# Side-chain requirements of a nanobody against a rubrerythrin-domain protein

A helical surface that mixes glutamates and basic residues with exposed hydrophobic side chains poses a difficult chemical problem. A binder must cover the nonpolar groups while leaving each nearby charge either solvated or paired. The site studied here, on the rubrerythrin diiron-binding domain-containing protein of a Candidatus Woesearchaeota archaeon, was of this kind.

Target sequence: MKDITILKKVVAQELAAEKRYAEQVSMMCDGEVKEILAELKDEENRHKRECTVILKASDSKFNSDEFDKLIDMELNTLLCSSLPEMISFIELDIEREMEAAKLYEGYAEELHDEKLSNMLTNFMEDEKDHVEKLHAVLNKLKG

Starting nanobody (VHH): EVQLVESGGGVVQPGGSLRLSCVASRITVSNSAMAWYRQTPGNQRDWLATILRSGTTYYADSVKGRFTVSRDNAKNTVYLQMNSLRPEDTALYYCRDYDNLYWGQGTLVTVSS

This is the structural model for those sequences.
């Protein structure tokens, strides 16, 4: 099923993004930046869970164990990132969010199920909002 | 599974140079943000440099001007060129794939007379 294949790609993207933000939160000592990154992590987790619910209902062989877990923000030893490293994180995040928005726009056009297409369109808009928030963070860090 | 294999470490005198290599499998280095870290015994890993997918690079102040990160897409390899080495650069050096959150096993650099 083409739609199931697309959803599996989306959930993998969202898991990778969630893990990336979780690690960045653990290494961030600026409280405002940390809260923004934690918010983005939680939104990627929500996207992941929305896809996982549908995949579990649509594919009896889908193993959801890896995707059902909330990524724990306290997995890493605390060491505050330097300013240049933080900037490199935010630049990476902007690149990935822009890529995800474009990818989800394309997937929404390919999906047969209109409800799934609308869901991915909403994900795309969320990723664009994330880009705006990340640019604000970047401006603050470079400021 | 993703594997990152560092090499090129060794013993060098102060003021010398080394080039570290990080060969990747199961990923394409040009599609990932790649970074270098180092670690001394009893300390946490220190970030040194990042190369983004765009090719944009960032460096820690302690190595800026002495270290250069680069990549060779045909060899699926990321490099760290280390010049003007100092005894405090003695450490285990790791490469990292930021997108997939993988670490290499490290390559040892010893700077001593």
């Amino acid at each position: 099923m083409k739609d199931i294949t697309i959803l599996k790609k989306v959930v993998a993207q969202e898991l990778a993004a969630e893990k990336r933000y979780a690690e960045q939160v653990s290494m961030m000592c600026d409280g405002e930046v940390k809260e923004i990154l934690a918010e983005l992590k939680d939104e990627e987790n929500r996207h992941k869970r929305e896809c996982t619910v549908i995949l579990k209902a649509s594919d009896s062989k889908f193993n959801s164990d890896e995707f059902d877990k909330l990524i724990d923000m306290e997995l890493n030893t605390l060491l505050c990132s330097s300013l240049p490293e933080m900037i490199s994180f935010i630049e990476l995040d902007i690149e990935r969010e822009m890529e995800a928005a474009k990818l989800y726009e394309g997937y929404a056009e390919e999906l047969h199920d209109e409800k799934l297409s609308n869901m991915l369109t909403n994900f795309m808009e969320d990723e664009k909002d994330h880009v705006e928030k990340l640019h604000a963070v970047l401006n603050k860090l470079k400021g | 599974e993703v594997q990152l294999v560092e090499s090129g470490g060794g013993v060098v005198q102060p003021g010398g140079s080394l080039r570290l290599s990080c060969v990747a499998s199961r990923i394409t280095v040009s599609n990932s943000a790649m970074a270098w870290y180092r670690q001394t015994p009893g300390n946490q890993r220190d970030w040194l440099a990042t190369i983004l997918r765009s090719g944009t690079t960032y460096y820690a102040d302690s190595v800026k001007g002495r270290f250069t990160v680069s990549r060779d897409n045909a060899k699926n390899t990321v490099y760290l060129q280390m010049n003007s080495l100092r005894p405090e650069d003695t450490a285990l050096y790791y490469c990292r794939d930021y997108d997939n959150l993988y670490w290499g096993q490290g390559t040892l650099v010893t700077v001593s007379s």

All structures and effects were obtained by computational assessment of the interface, and none by experiment. Residues are numbered sequentially along each chain, without an antibody scheme.

In the starting model, the binder's CDR2 lay against target Ile87, Ser88 and Glu91, while CDR3 reached from target Phe89 and Leu92 to Lys19 and Arg20. Both chains had an Arg96: the binder's paired with target Glu23, and the target's with binder Asp99. Each step was made on the running best, initially this design.

## 1. Y58M + Y98K + L101I

With Y58M + Y98K + L101I, the modelled interface deteriorated sharply. Binder Tyr58 and Tyr98 had hydrogen-bonded to target Glu91 and Glu85, respectively, and Leu101 had rested against target Lys19 and Arg20. The variant could not be placed reliably, so its contacts were unknown and no single substitution could be blamed.

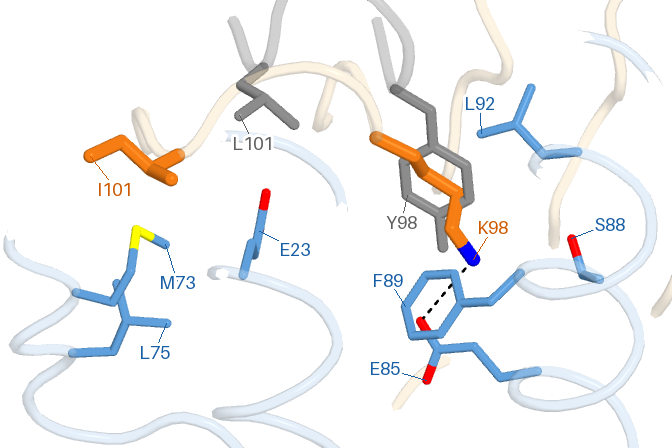
Y98K and L101I near target Glu23, Glu85, Phe89 and Leu92, with old side chains in gray, new ones in orange and target residues in blue. Each close-up shows one of several predicted models, with close polar atoms joined by dashes; the text counts only contacts that most of the models share.

## 2. S32Y + L101E

Predicted affinity was lower after S32Y + L101E. Binder Ser32 had only grazed target Arg96, whereas Leu101 had lain against target Lys19 and Arg20. Glutamate might seem suited to these basic neighbours, but their long aliphatic stems may prefer a nonpolar partner. No dependable binding geometry emerged to test this idea.

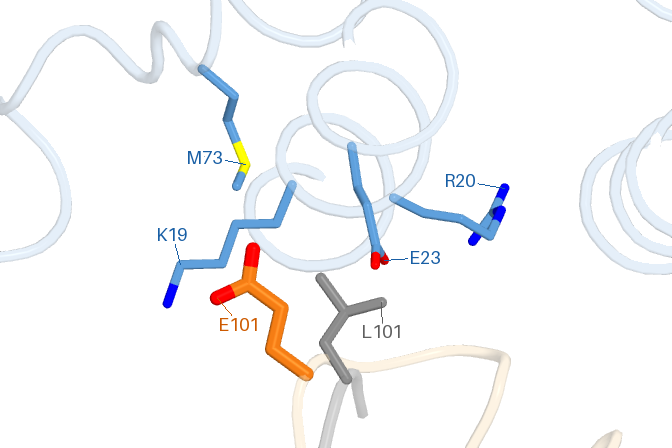
L101E beside target Lys19, Arg20 and Glu23.

## 3. R53A + T56K + Y58H

The combination R53A + T56K + Y58H improved predicted binding and became the running best. In CDR2, Arg53 had formed a salt bridge with target Glu99 but sat close to the like charge of target Arg96; alanine removed both interactions. Lys56 paired with target Glu91, where threonine had made no lasting contact. His58 kept the hydrogen bond to that glutamate but lost the packing on target Ile87.

Elsewhere, binder Leu52 and Ser54 engaged target Glu95, and binder Tyr98 lost its bond to target Glu85. Moving a positive charge away from an arginine and toward a glutamate plausibly explained the gain, although no substitution was isolated.

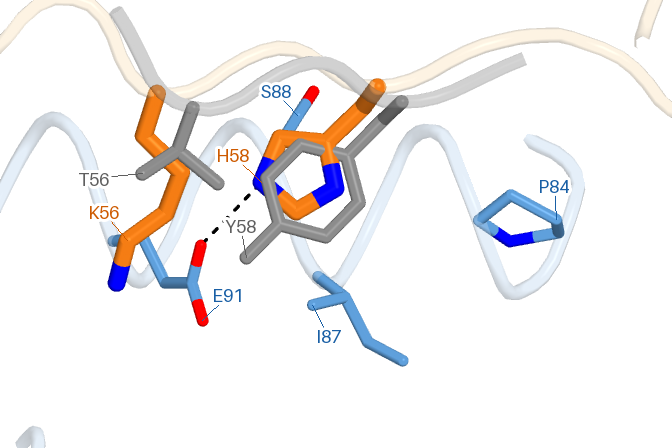
Y58H and T56K with target Ile87, Ser88 and Glu91.

## 4. R96T + Y98D

In CDR3, R96T + Y98D was predicted to be very harmful. It removed the arginine that paired with target Glu23 and the ring that covered target Phe89 and Leu92. The resulting complex was too uncertain to interpret, but losing a positive charge and adding a negative one near target glutamates was probably unfavourable.

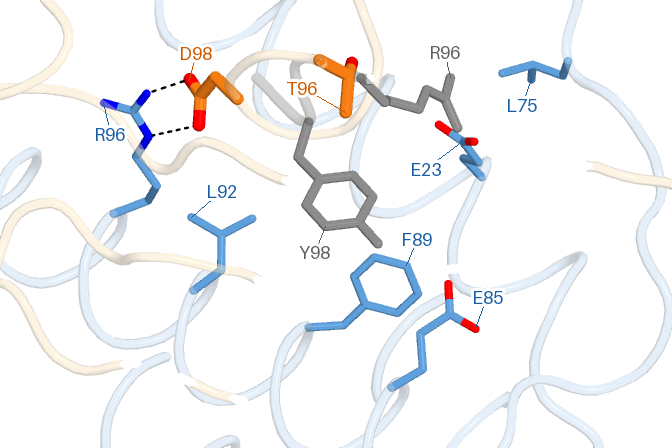
Y98D and R96T among target Glu23, Glu85, Phe89 and Leu92.

## 5. L52Y + S54D

L52Y + S54D greatly reduced predicted binding. Binder Leu52 had nestled against target Glu91, Leu92 and Glu95, and Ser54 had hydrogen-bonded to the last of these. Crowding by tyrosine and repulsion of aspartate were both possible, but the model gave no trustworthy arrangement in which to distinguish them.

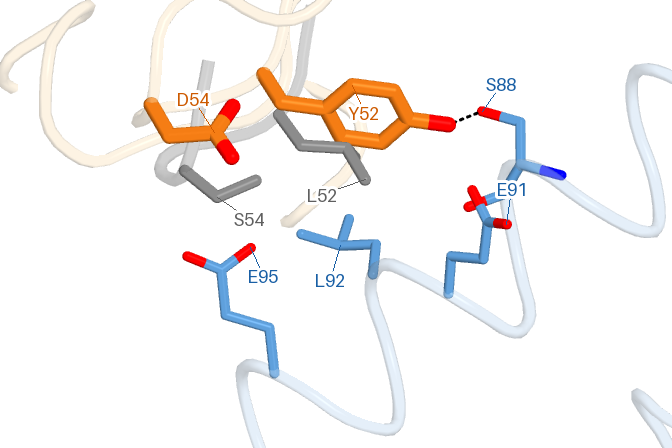
L52Y and S54D facing target Glu91, Leu92 and Glu95.

## 6. S54N + Y98A

Predicted binding was essentially unchanged by S54N + Y98A, and the running best was retained. Binder Asn54 lost the hydrogen bond to target Glu95, while Ala98 only brushed target Arg20 and Leu92 and no longer covered Phe89. This tolerance suggested that neither the serine's bond nor a large ring at binder position 98 was essential.

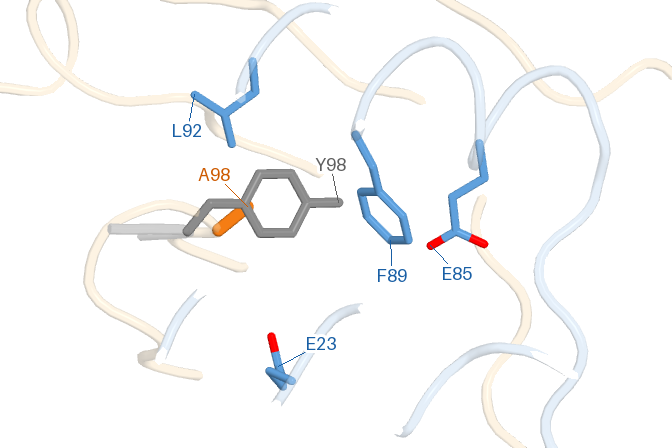
Y98A near target Glu85, Phe89 and Leu92.

## 7. L52K + Y98I + D99Q

The substitutions L52K + Y98I + D99Q were expected to hurt severely. They put a charge in place of the leucine lying on target Leu92, exchanged a CDR3 ring for a branched side chain, and neutralised the partner of target Arg96. No credible complex was obtained. Since binder position 98 had tolerated alanine, the other changes were the likelier causes.

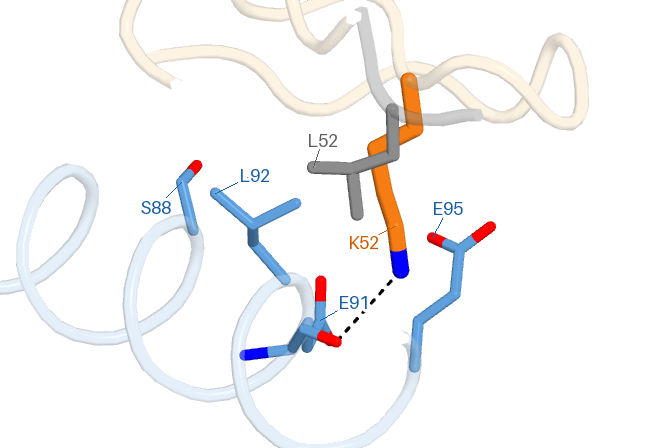
L52K opposite target Glu91, Leu92 and Glu95.

## 8. L52F + H58Y

After L52F + H58Y, predicted affinity was much lower. Binder Phe52 still touched target Glu91 and Leu92 but exchanged Glu95 for Ser88, and Tyr58 preserved the hydrogen bond to target Glu91. Binder Thr50 and Ser54 lost their contacts with target Ser88 and Glu95, respectively, suggesting that the bulkier phenylalanine disturbed its CDR2 neighbours.

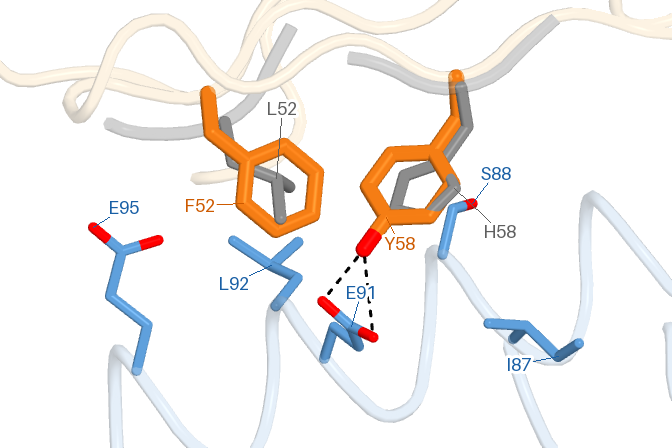
L52F and H58Y along target Ser88, Glu91, Leu92 and Glu95.

## 9. N31S + L52T + L101G

N31S + L52T + L101G caused a large deterioration of the modelled interface. In CDR1, Ser31 maintained the backbone hydrogen bond to target Arg96. Binder Thr52 and Gly101, however, scarcely reached target Glu95 and Glu23, respectively, where the leucines had been well packed. The loss of nonpolar surface in CDR2 and CDR3 was the probable cost.

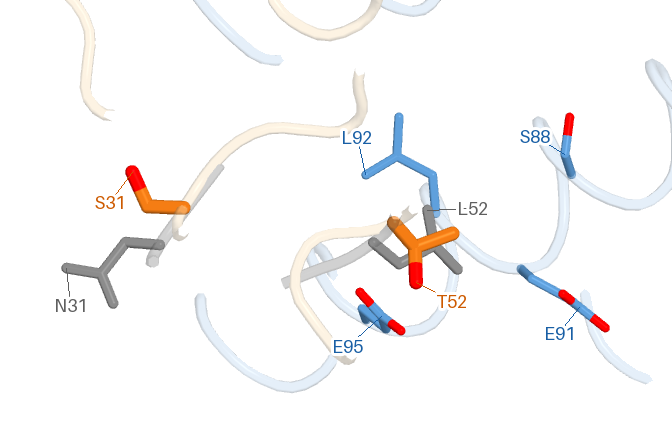
L52T and N31S, shown with target Glu91, Leu92 and Glu95.

## 10. H58Y + Y98H

H58Y + Y98H was predicted to be helpful, and both substitutions were carried forward. The restored binder Tyr58 lay across target Ile87, Ser88 and Glu91, giving broader packing than histidine but without its hydrogen bond. Binder His98 stayed on target Phe89 and released Leu92. The wider coverage by tyrosine may have contributed, although the two effects could not be separated. Its acceptance here also pointed to Phe52 as the liability in step 8.

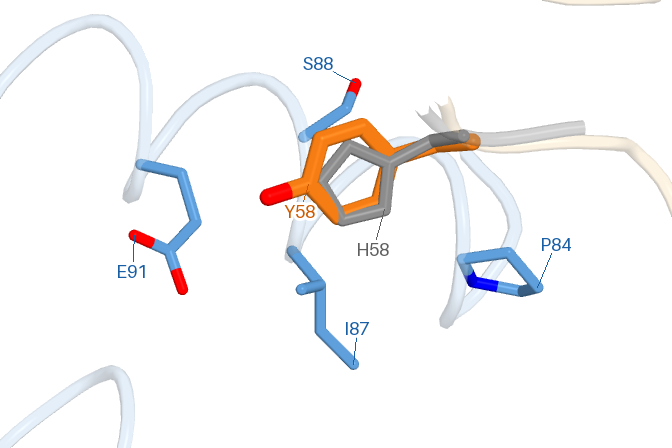
H58Y against target Ile87, Ser88 and Glu91.

## 11. Y58M + D99P

Predicted binding was strongly reduced by Y58M + D99P. Binder Met58 no longer reached target Ile87, and Pro99 traded the salt bridge with target Arg96 for packing on Arg20 and Leu92. Framework Gln44 also lost a hydrogen bond to the backbone of target Leu79. The new contacts apparently could not replace the ring, the ion pair or both.

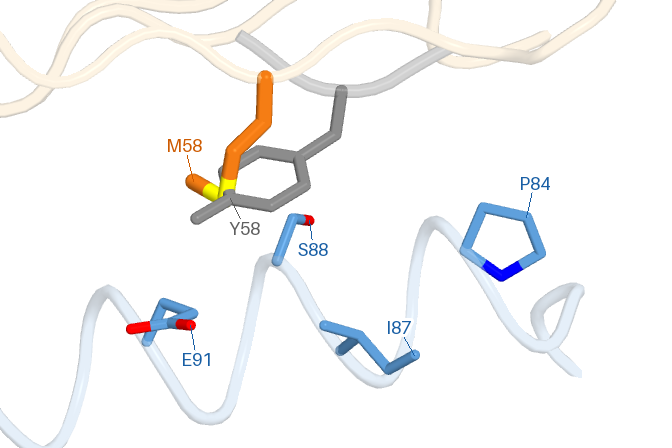
Y58M beside target Ile87, Ser88 and Glu91.

## 12. S32D + L101F

With S32D + L101F, the modelled interface improved, giving a new running best. Binder Leu101 had touched target Lys19 and Glu23, whereas phenylalanine spread over Ala16, Lys19 and Arg20. A flat ring suits a surface formed by a methyl group and the stems of basic residues. Binder Asp32, like serine, made only marginal contact with target Arg96, so the ring seemed the likelier source, though longer-range attraction may have helped.

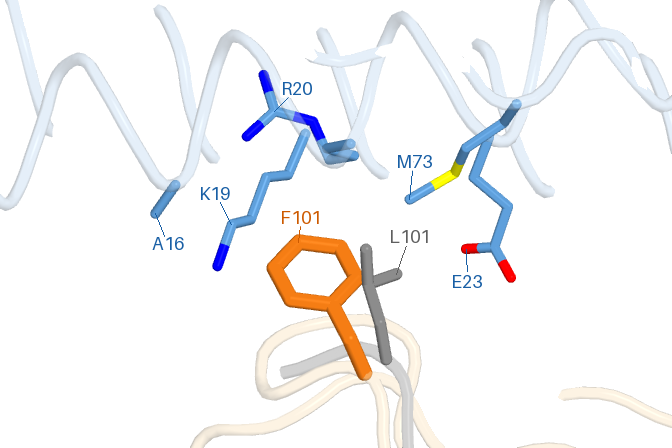
L101F with target Ala16, Lys19, Arg20 and Glu23.

## 13. N31E + D32W

The CDR1 pair N31E + D32W gave far lower predicted affinity. Binder Glu31 retained the backbone bond to target Arg96, and Trp32 remained peripheral, so the local contacts did not explain the result. The effect may have been indirect, since binder Phe101 shifted from target Ala16 and Lys19 toward Glu23.

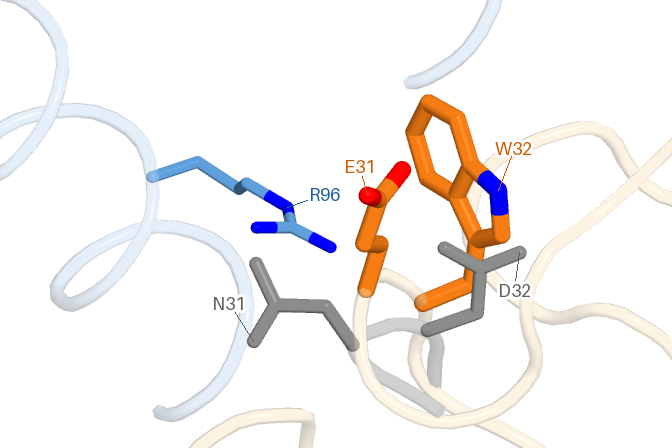
N31E and D32W near target Arg96.

## 14. L52Y + S54T

L52Y + S54T was expected to hurt greatly. The variant had no well-defined placement, leaving the fate of the CDR2 contacts with target Glu91, Leu92 and Glu95 unknown. Because threonine conserves serine's hydroxyl, and asparagine had been tolerated there, suspicion fell mainly on the bulk of binder Tyr52.

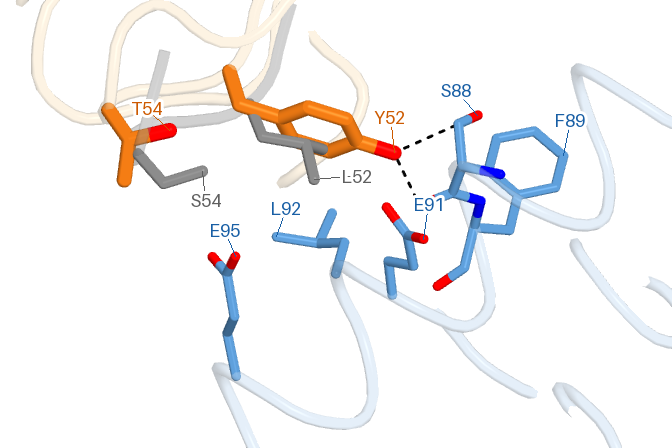
L52Y and S54T beside target Glu91, Leu92 and Glu95.

## 15. N31Q + Y58R + R96N

The modelled interface deteriorated markedly with N31Q + Y58R + R96N. Binder Gln31 kept its backbone bond, but Asn96 lost the salt bridge to target Glu23. Binder Arg58 paired with target Glu91 while leaving Ile87 and approaching the like charge of Lys142. Binder Asp32 gained a salt bridge with target Arg96, and binder Phe101 lost packing. The new ion pairs evidently did not compensate for these losses.

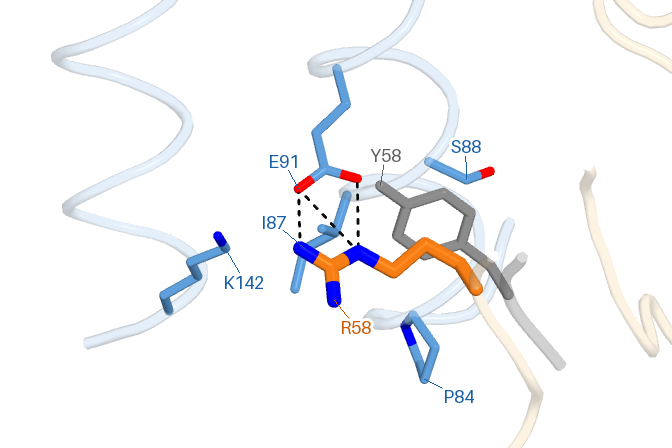
Y58R among target Ile87, Ser88, Glu91 and Lys142.

## 16. L52V + Y58F

L52V + Y58F was predicted to be highly harmful. Binder Val52 held target Leu92 and Glu95 but no longer reached Glu91, while Phe58 kept the same packing partners as tyrosine. The shorter aliphatic chain or the missing hydroxyl may have mattered, but such modest contact changes did not account for the size of the loss.

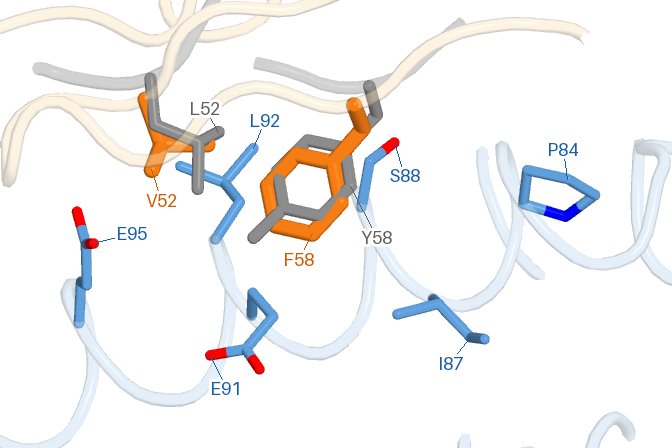
Y58F and L52V along target Ile87, Glu91, Leu92 and Glu95.

## The resulting design and the preferences of the site

The overall best design came from step 12 and carried S32D + R53A + T56K + Y98H + L101F, with position 58 returned to tyrosine. Its interface was modelled with confidence, and its predicted binding was greatly improved over the start.

Final sequence: EVQLVESGGGVVQPGGSLRLSCVASRITVSNDAMAWYRQTPGNQRDWLATILASGKTYYADSVKGRFTVSRDNAKNTVYLQMNSLRPEDTALYYCRDHDNFYWGQGTLVTVSS

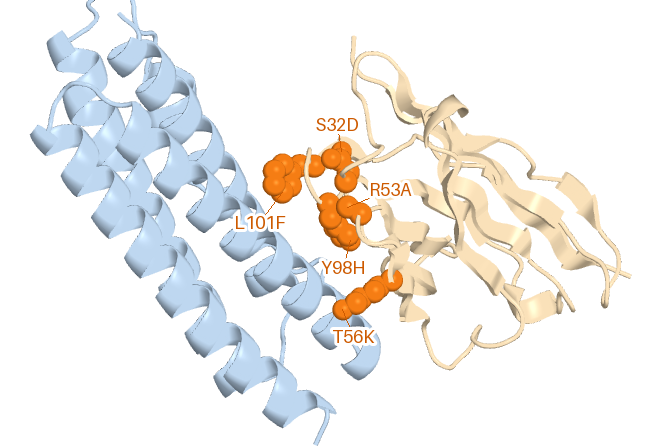
The final complex, with the target in pale blue, the binder in pale orange and side chains that differ from the start as orange spheres.

The predictions favoured well-fitted packing at three binder positions: leucine at 52 against target Glu91, Leu92 and Glu95; tyrosine at 58 over target Ile87 and Ser88; and phenylalanine at 101 on target Ala16, Lys19 and Arg20. Every replacement of Leu52, whether larger, smaller or charged, accompanied a large predicted loss, although none was tested alone. Framework Tyr37, Gln44 and Trp47 added contacts around target Leu79, Pro84 and Glu85 but were never varied.

Around this packing, the predictions favoured complementary charges: binder Lys56 with target Glu91, binder Arg96 with target Glu23, and binder Asp99 with target Arg96. Binder position 98 was more permissive, its final histidine touching target Phe89 and hydrogen-bonding to Glu23. The changes to avoid, as far as combined substitutions could show, were resizing binder Leu52, stripping nonpolar surface from position 101, breaking the CDR3 salt bridges, and placing positive charge beside target Arg96 or Lys142.